User: The target is a cupredoxin domain-containing protein from Silvimonas, possibly just one domain of it. The binder is an antibody Fv, numbered sequentially along each chain.

Target: MRKHLLALALASAALTATAWAEEPYEIKIEFKDGKASPTELVVPTGKKIRVVVSNTGSQAVEFESTQLRKEKVLGPGVTSSVILAPLSAGEYTWFDDFHQTTAKGKIIAK

Starting antibody: VH: QVQLQQPGTDLVKPGASVKLSCKASGYNVLIYAIHWVKQRPGQGLEWIGNILPENGNTNQNEKFKNKATLTVDKSSSTAYMHLSSLTSEDSAVYYCAIGLPRALYWGQGTTLTVSS VL: DIVMTQSQKFMSTSVGDRVSVTCKASQNIDDYVAWYQQKPGQSPKALIYSASSRYSGVPDRFTGSGSGTDFTLTISDVQSEDLTEYFCEQSFSPMATFGGGTKLEIK

Modelled complex:
């Protein structure tokens, strides 16, 4: 009984230590059946950015930004993330490569 | 199927300027950033910058901000790099490149020689 | 700037060997590393993206590994056409930076 409590305490301490490390600025983009929401996201310069991307539709999605040199394929129902280095001020476009004209937007760093 | 067309060579005098071209062809190429990379003889690759043809937005290596100007002609899907105040340090092969999902395409490169 | 260091400029190997080319980043870049091959007089050819994923058409003998700061391109069963130059590149930042290159030569 006490051996299991000690193992849980060590696991909890390790998890809490890693959870309190550096946290990037987080933004979220939802892709659904050829649409993206939101289409404009504002982020601070000088901070790492976590882009949480989710596919809530029924078809495959590919989050892509050729300016940022990032891509991530998402099957239906999948949520994943892309990490960005701190950005200089500017606009960085992204799109769903399978719905390039309807599911697109930009990240604005300022 | 994307192709990037670059002229093979260009010969210029010190102090002059040159405009290097990179013609992109393929489906919907305007939404993909075109990157420019320098390689001096026997040396590694150095990223100069990129331009997004759709809107003309650029990102550039600070080292090249006063040397290179990136532009695009949307109607011909052609990216240009203008290099000014040429010196022997500018003699290099200049590549353009475009990234697509699970594929990366490079031009054949333009060999620029700056010589008296 | 994120510096990518390939500490070995030259490496000697033989056809049929297994060789590993290393690359070290000056900071944590997660898995945002690509590897390129370049033959003399040719443009670079992309081999690996995201540290370990092969581009289409790249032979299975090329494998990438690593995360964080230490990355490796391994070539198993080296072929004569593999005796050329290899570069790493980081794509963590929009400002790409490349390693200085490693040339594989016949032993």
């Amino acid at each position: 009984m006490r051996k299991h409590l000690l193992a849980l305490a060590l696991a909890s301490a390790a998890l809490t230590a890693t959870a309190w490390a550096e946290e990037p600025y987080e933004i979220k983009i939802e892709f659904k059946d050829g649409k993206a929401s939101p289409t404009e996201l504002v982020v601070p310069t000088g901070k790492k950015i976590r882009v949480v991307v989710s596919n809530t539709g029924s078809q495959a999605v590919e989050f892509e930004s050729t300016q940022l040199r990032k891509e991530k394929v998402l099957g239906p129902g999948v949520t994943s993330s892309v990490i960005l280095a701190p950005l200089s001020a500017g606009e960085y476009t992204w799109f769903d490569d399978f719905h390039q004209t309807t599911a697109k937007g930009k990240i604005i760093a300022k | 199927q994307v192709q990037l067309q670059q002229p093979g060579t260009d010969l210029v005098k010190p102090g002059a300027s040159v405009k290097l071209s990179c013609k992109a062809s393929g489906y919907n190429v305007l939404i993909y950033a075109i990157h420019w990379v320098k390689q001096r003889p026997g040396q590694g690759l150095e990223w100069i910058g990129n331009i997004l043809p759709e809107n003309g937005n650029t990102n550039q290596n600070e080292k090249f901000k006063n040397k290179a100007t990136l532009t695009v002609d949307k109607s011909s899907s052609t990216a240009y790099m203008h290099l000014s105040s040429l010196t022997s340090e500018d003699s290099a092969v200049y590549y353009c490149a475009i990234g697509l999902p699970r594929a990366l395409y490079w031009g054949q490169g333009t060999t620029l020689t700056v010589s008296s | 700037d994120i510096v990518m260091t390939q500490s070995q400029k030259f490496m000697s190997t033989s056809v049929g060997d297994r060789v590993s080319v290393t690359c070290k980043a000056s900071q944590n870049i997660d898995d945002y590393v690509a590897w390129y091959q370049q033959k003399p007089g040719q443009s670079p050819k992309a081999l690996i993206y995201s540290a370990s994923s092969r581009y289409s058409g790249v032979p299975d003998r090329f494998t990438g590994s690593g995360s964080g700061t230490d990355f490796t391109l391994t070539i198993s069963d080296v072929q004569s056409e593999d005796l050329t130059e290899y570069f790493c590149e980081q794509s963590f930042s929009p400002m790409a930076t490349f390693g200085g290159g490693t040339k594989l030569e016949i032993k």

Where does it sit?

Advisor: It is modelled across strands bearing target R69, K70, I83, T93 and F95, and loops bearing T66, Q67, A85 and Q100. Heavy CDR-H1 lies against T66, while light CDR-L3 meets R69 and K70. All structures and outcomes here are computed predictions, with no lab measurement behind them.

User: Say whether heavy Y32H + heavy N55L + light Y49E + light S91F raises binding.

Advisor: It does, in the prediction, and this mutant becomes the parent sequence. Heavy H32 gives up the tyrosine's hydrogen bonds to target D97 and Q100, heavy L55 still grazes T93, and light E49 loses a faint contact with E71. Light F91 stays against R69 but drops the backbone bond to K70. New hydrogen bonds join heavy I31 to target T66, heavy N57 to E91 and heavy N59 to Y92. These may outweigh the losses, though no single mutation can be credited.

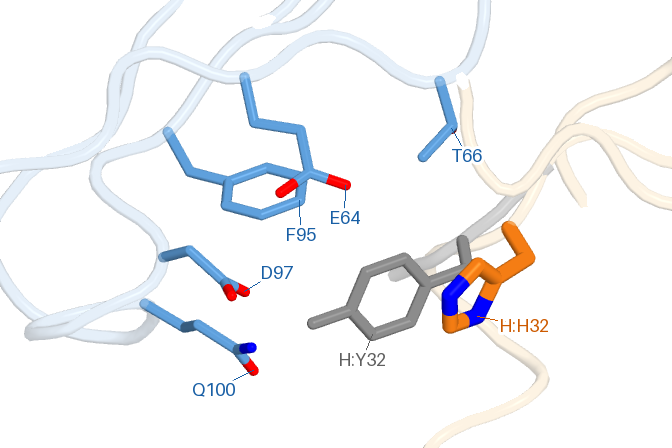
Heavy Y32H near target T66, F95, D97 and Q100, with the old side chain gray, the new one orange and target residues blue. Throughout, dashed lines are the polar contacts of just the one model drawn; only those that persist from model to model count as bonds in the text.

User: Does heavy L52W tend to improve or spoil binding?

Advisor: It is predicted to spoil it badly. The CDR-H2 leucine rests on target Q67 and T93, and with tryptophan no reliable complex emerges. The double ring is probably too bulky there.

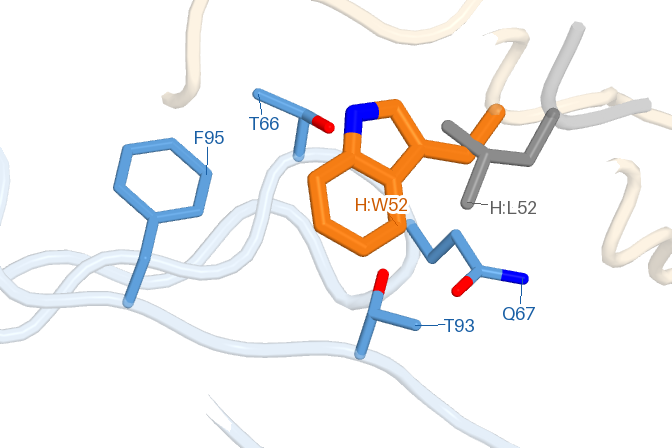
Heavy L52W with target Q67 and T93.

User: Explain what heavy E54S + heavy N57Y + light F91Y + light F92Y does to binding.

Advisor: It sharply impairs predicted binding. Heavy S54 loses a slight contact with target K104, while heavy Y57 lies against E91 and T93. Light Y91 regains the K70 backbone bond, but light Y92 loses I83. In CDR-H3, heavy P101 and R102 leave target R69 and E71. The lost packing may outweigh the added bond.

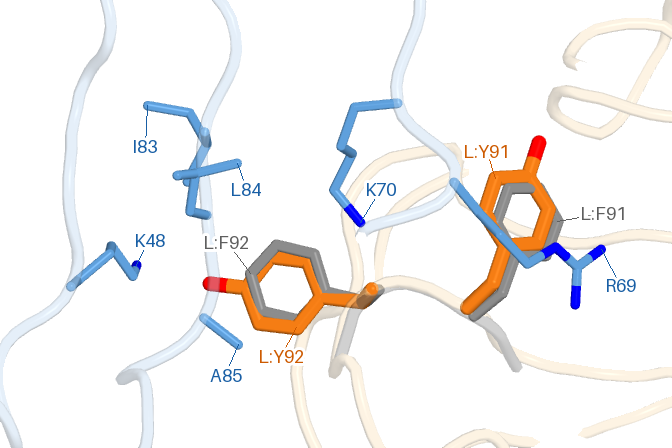
Light F91Y and F92Y with target R69, K70, I83 and A85.

User: Do heavy L55I + heavy N57L + light D30N + light E89L raise binding?

Advisor: No, expected binding falls steeply, with no trustworthy pose. Light L89 cannot form the glutamate's salt bridge to target R69, and heavy L57 lacks the amide that bonded to E91's backbone. The salt bridge is a plausible cause, but it is not tested alone.

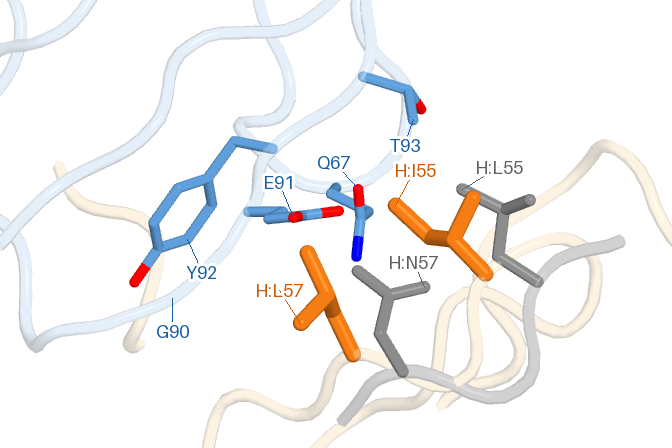
Heavy N57L and L55I, laid onto the parent's pose, near target E91 and T93.

User: Is heavy G99Y likely to improve or spoil binding?

Advisor: It tends to spoil it in the model. The CDR-H3 glycine only brushes target T66 and R69. Tyrosine presses against R69, but heavy P101 loses that residue, heavy R102 loses E71 and heavy I31 loses its T66 bond. The ring seems to displace useful neighbours.

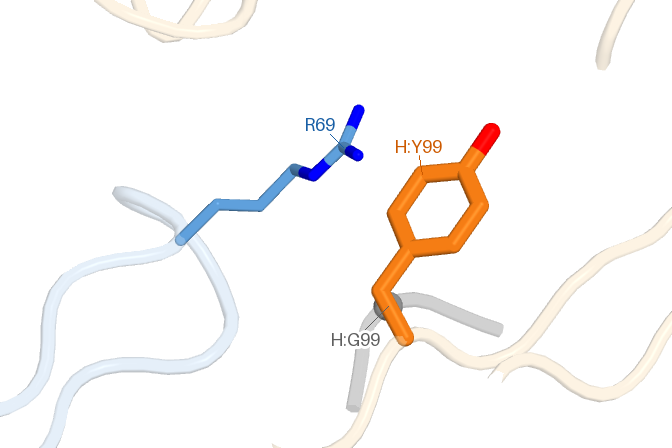
Heavy G99Y beside target R69.

User: What does heavy Y27D + heavy L104I + light Y32F + light F91Y do to binding?

Advisor: It greatly impairs computed binding and leaves the pose uncertain. In the parent, heavy L104 and light F91 flank target R69, light Y32 lies on K70, and heavy Y27 has no lasting contact. Disturbing several supports around R69 and K70 together may be too much.

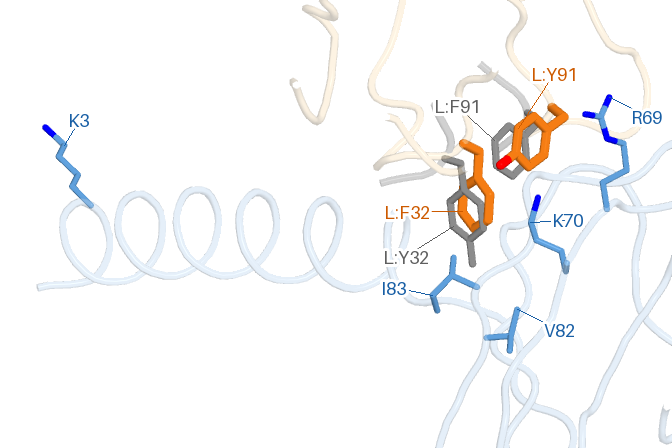
Light Y32F and F91Y near target R69, K70 and I83.

User: Say whether light D30A raises binding.

Advisor: It doesn't; predicted binding drops a long way. Neither residue holds a steady target contact from this CDR-L1 position. Elsewhere, heavy P101 leaves target R69 and light P94 gains L68. The contacts hardly explain such a loss, though the missing negative charge may matter.

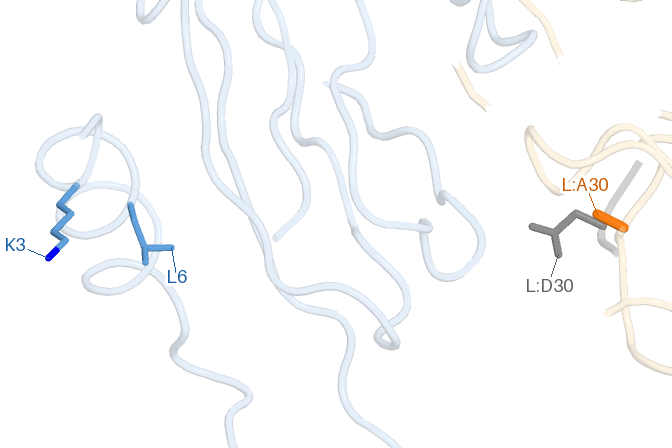
Light D30A with target K3 and L6.

User: Does heavy H32Y + heavy A33Y + heavy L55N + light E49Y improve or spoil binding?

Advisor: It spoils it severely in the model, which finds no dependable pose. Three mutations restore starting residues. The other replaces heavy A33, which bonds through its backbone to target T66 and sits against Q67. Crowding by tyrosine there is a reasonable but unproven suspect.

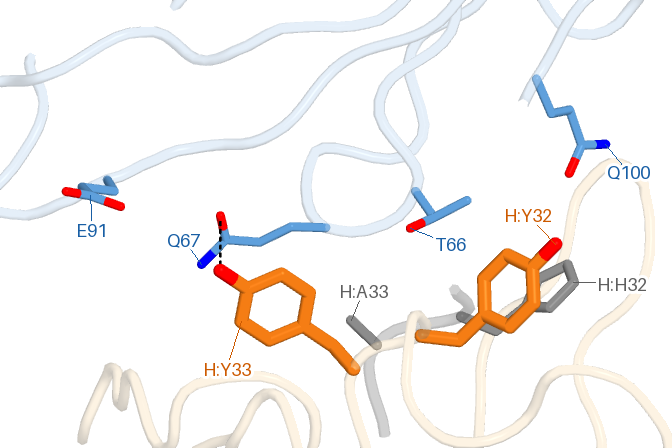
Heavy A33Y and H32Y near target T66 and Q67.

User: Explain the effect of light D30G + light F92I.

Advisor: Predicted binding is much weaker. Light I92 keeps the backbone bond to target K70 but loses the phenylalanine's contacts with I83 and A85, suggesting a broad ring covers this nonpolar patch better. Position 30 still makes no steady contact, but it loses its acid again, so either mutation could be responsible.

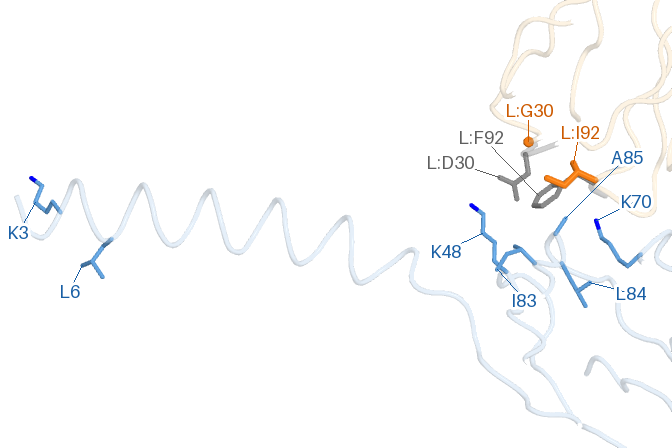
Light F92I and D30G with target K70, I83 and A85.

User: Does heavy V29I + light D30Y + light D31N + light P94V raise binding?

Advisor: No, it lowers modelled binding considerably, and the antibody shifts. Light Y30 reaches target A85 and P86, light N31 skims A85, and light V94 trades L87 for a faint touch on S88. Heavy I29 stays out of contact, while heavy I31 and A33 lose their backbone bonds to T66. The new contacts apparently cannot replace that anchor.

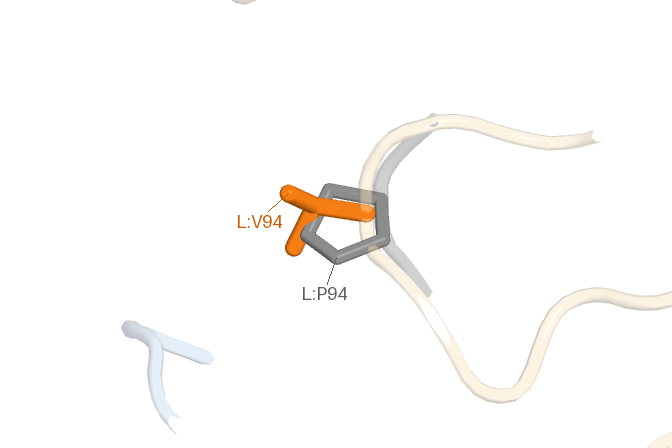
Light P94V, with the old binder laid onto the new pose and no target residue close enough to draw.

User: Does light D30E tend to improve or spoil binding?

Advisor: It is predicted to improve it, and this becomes the parent sequence. Glutamate keeps the charge and adds one carbon of reach, just touching target I83 where aspartate had no steady contact. So slight a contact explains little, but the result fits a preference for an acid here.

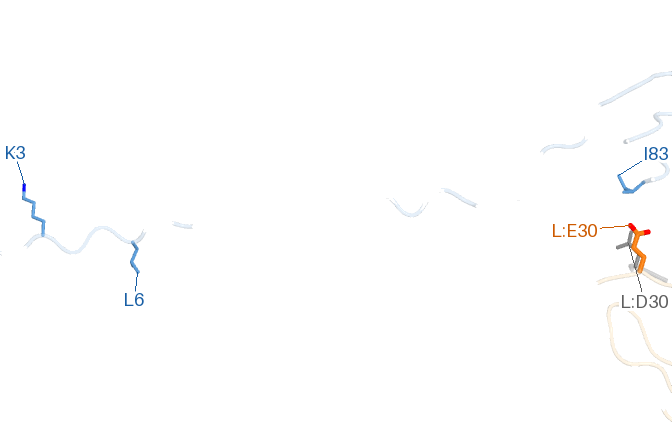
Light D30E with target K3, L6 and I83.

User: Explain what light F91D + light P94Y does to binding.

Advisor: It strongly impairs expected binding. Light D91 stays against target R69 and gains the K70 backbone bond, with no salt bridge. Light Y94 keeps L87, swaps Y92 for L68 and bonds to S88. Meanwhile heavy N59 loses target Y92 and heavy I31 loses its T66 bond, so the local gains may come at the heavy chain's expense.

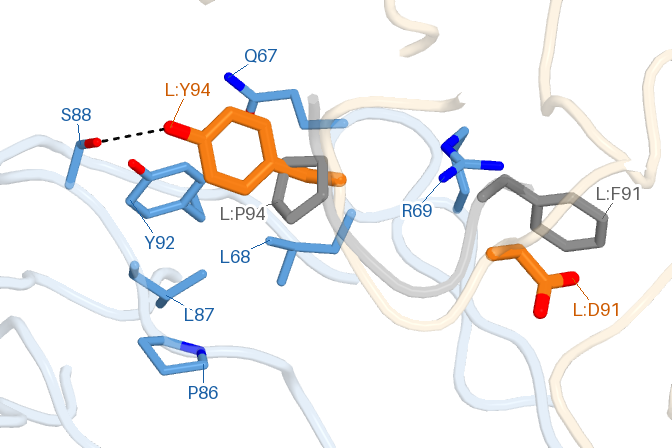
Light P94Y and F91D with target L68, R69, L87, S88 and Y92.

User: Say whether heavy H32Y alone raises binding.

Advisor: It doesn't; predicted binding is about flat, and histidine stays. Tyrosine sits more fully against target T66 without recovering its original hydrogen bonds. Either ring appears acceptable.

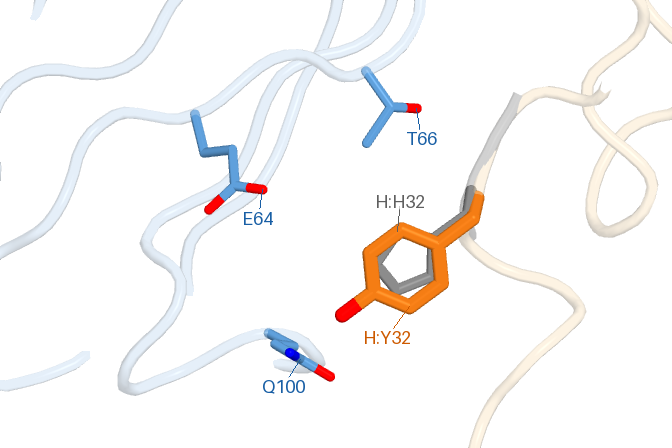
Heavy H32Y near target E64, T66 and Q100.

User: Would light E30D + light F91S improve or spoil binding?

Advisor: The prediction is that these reversions spoil it. Light D30 still grazes target I83, and light S91 touches R69 and regains the K70 backbone bond. Yet heavy I31's bond to T66 and heavy N59's to Y92 disappear, as they do in the mutant carrying F91D. Phenylalanine may help position the heavy chain, although losing E30 could itself account for the decline.

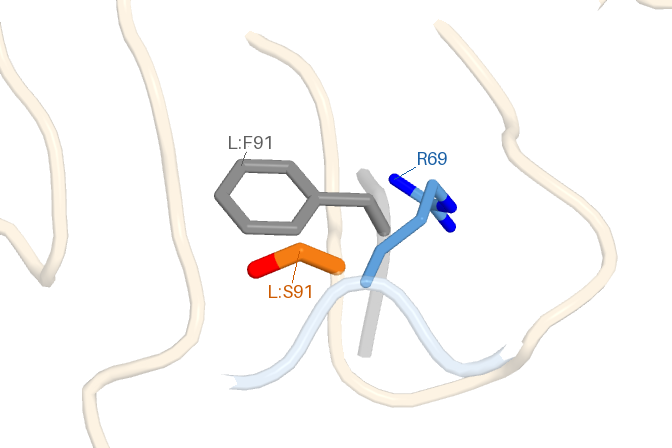
Light F91S beside target R69.

User: What does heavy N57L + light P94V do to binding?

Advisor: It enhances predicted binding, and both mutations are kept. Heavy L57 exchanges hydrogen bonds to target Q67 and E91 for packing against E91. Light V94 moves from L87 and Y92 to L68. Light E30 settles onto I83 and light F91 gains the K70 backbone bond, though heavy A33 loses packing and heavy E54 loses a salt bridge to K104. Nonpolar fit may drive the gain. Both mutations also occur in much weaker mutants, so their effect seems to depend on the accompanying changes.

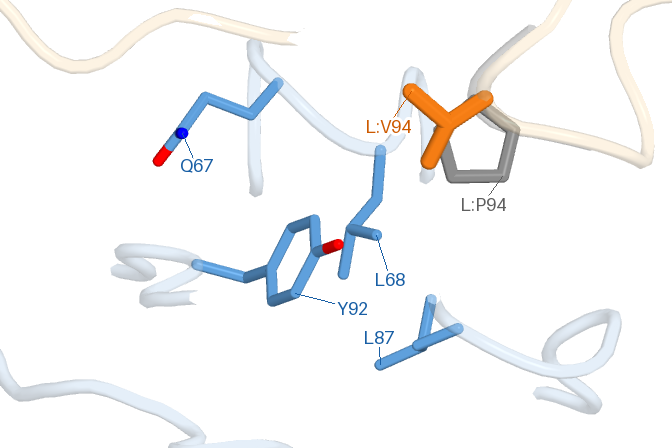
Light P94V with target L68, L87 and Y92.

User: Which design is best overall, and what does this target want?

Advisor: That last mutant is best, with a confidently modelled interface and far better predicted binding than the start. It carries heavy Y32H + N55L + N57L and light D30E + Y49E + S91F + P94V.

Final antibody: VH: QVQLQQPGTDLVKPGASVKLSCKASGYNVLIHAIHWVKQRPGQGLEWIGNILPELGLTNQNEKFKNKATLTVDKSSSTAYMHLSSLTSEDSAVYYCAIGLPRALYWGQGTTLTVSS VL: DIVMTQSQKFMSTSVGDRVSVTCKASQNIEDYVAWYQQKPGQSPKALIESASSRYSGVPDRFTGSGSGTDFTLTISDVQSEDLTEYFCEQFFSVMATFGGGTKLEIK

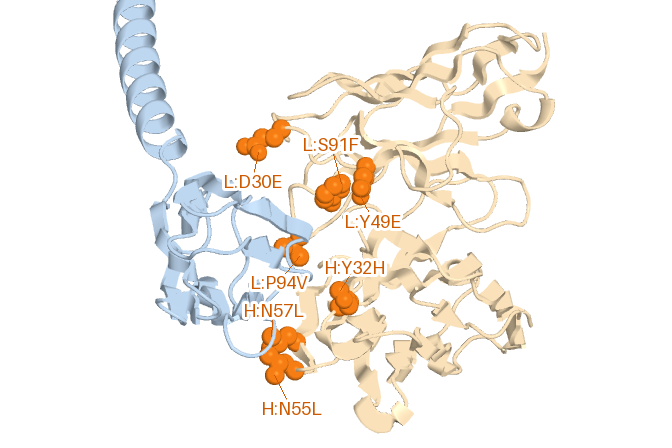
The final complex, with the target pale blue, the binder pale orange and side chains that differ from the start as orange spheres.

The predictions favor surrounding target R69 with an acid at light 89, phenylalanine at light 91 and leucine at heavy 104. Light Y32 lies on target K70, and light F92 bonds to it through the backbone while covering I83, L84 and A85. Light 30 does best as glutamate. Heavy I31 and A33 hold target T66 through backbone bonds, and heavy N59 bonds to Y92. Moderate nonpolar side chains suit heavy 52 against Q67 and T93 and, as a pair, heavy 57 against E91 and light 94 against L68.

They disfavor large rings at heavy 52 and 99, and possibly 33, as well as removing the acid at light 30 or adding local contacts that cost the hold on target T66.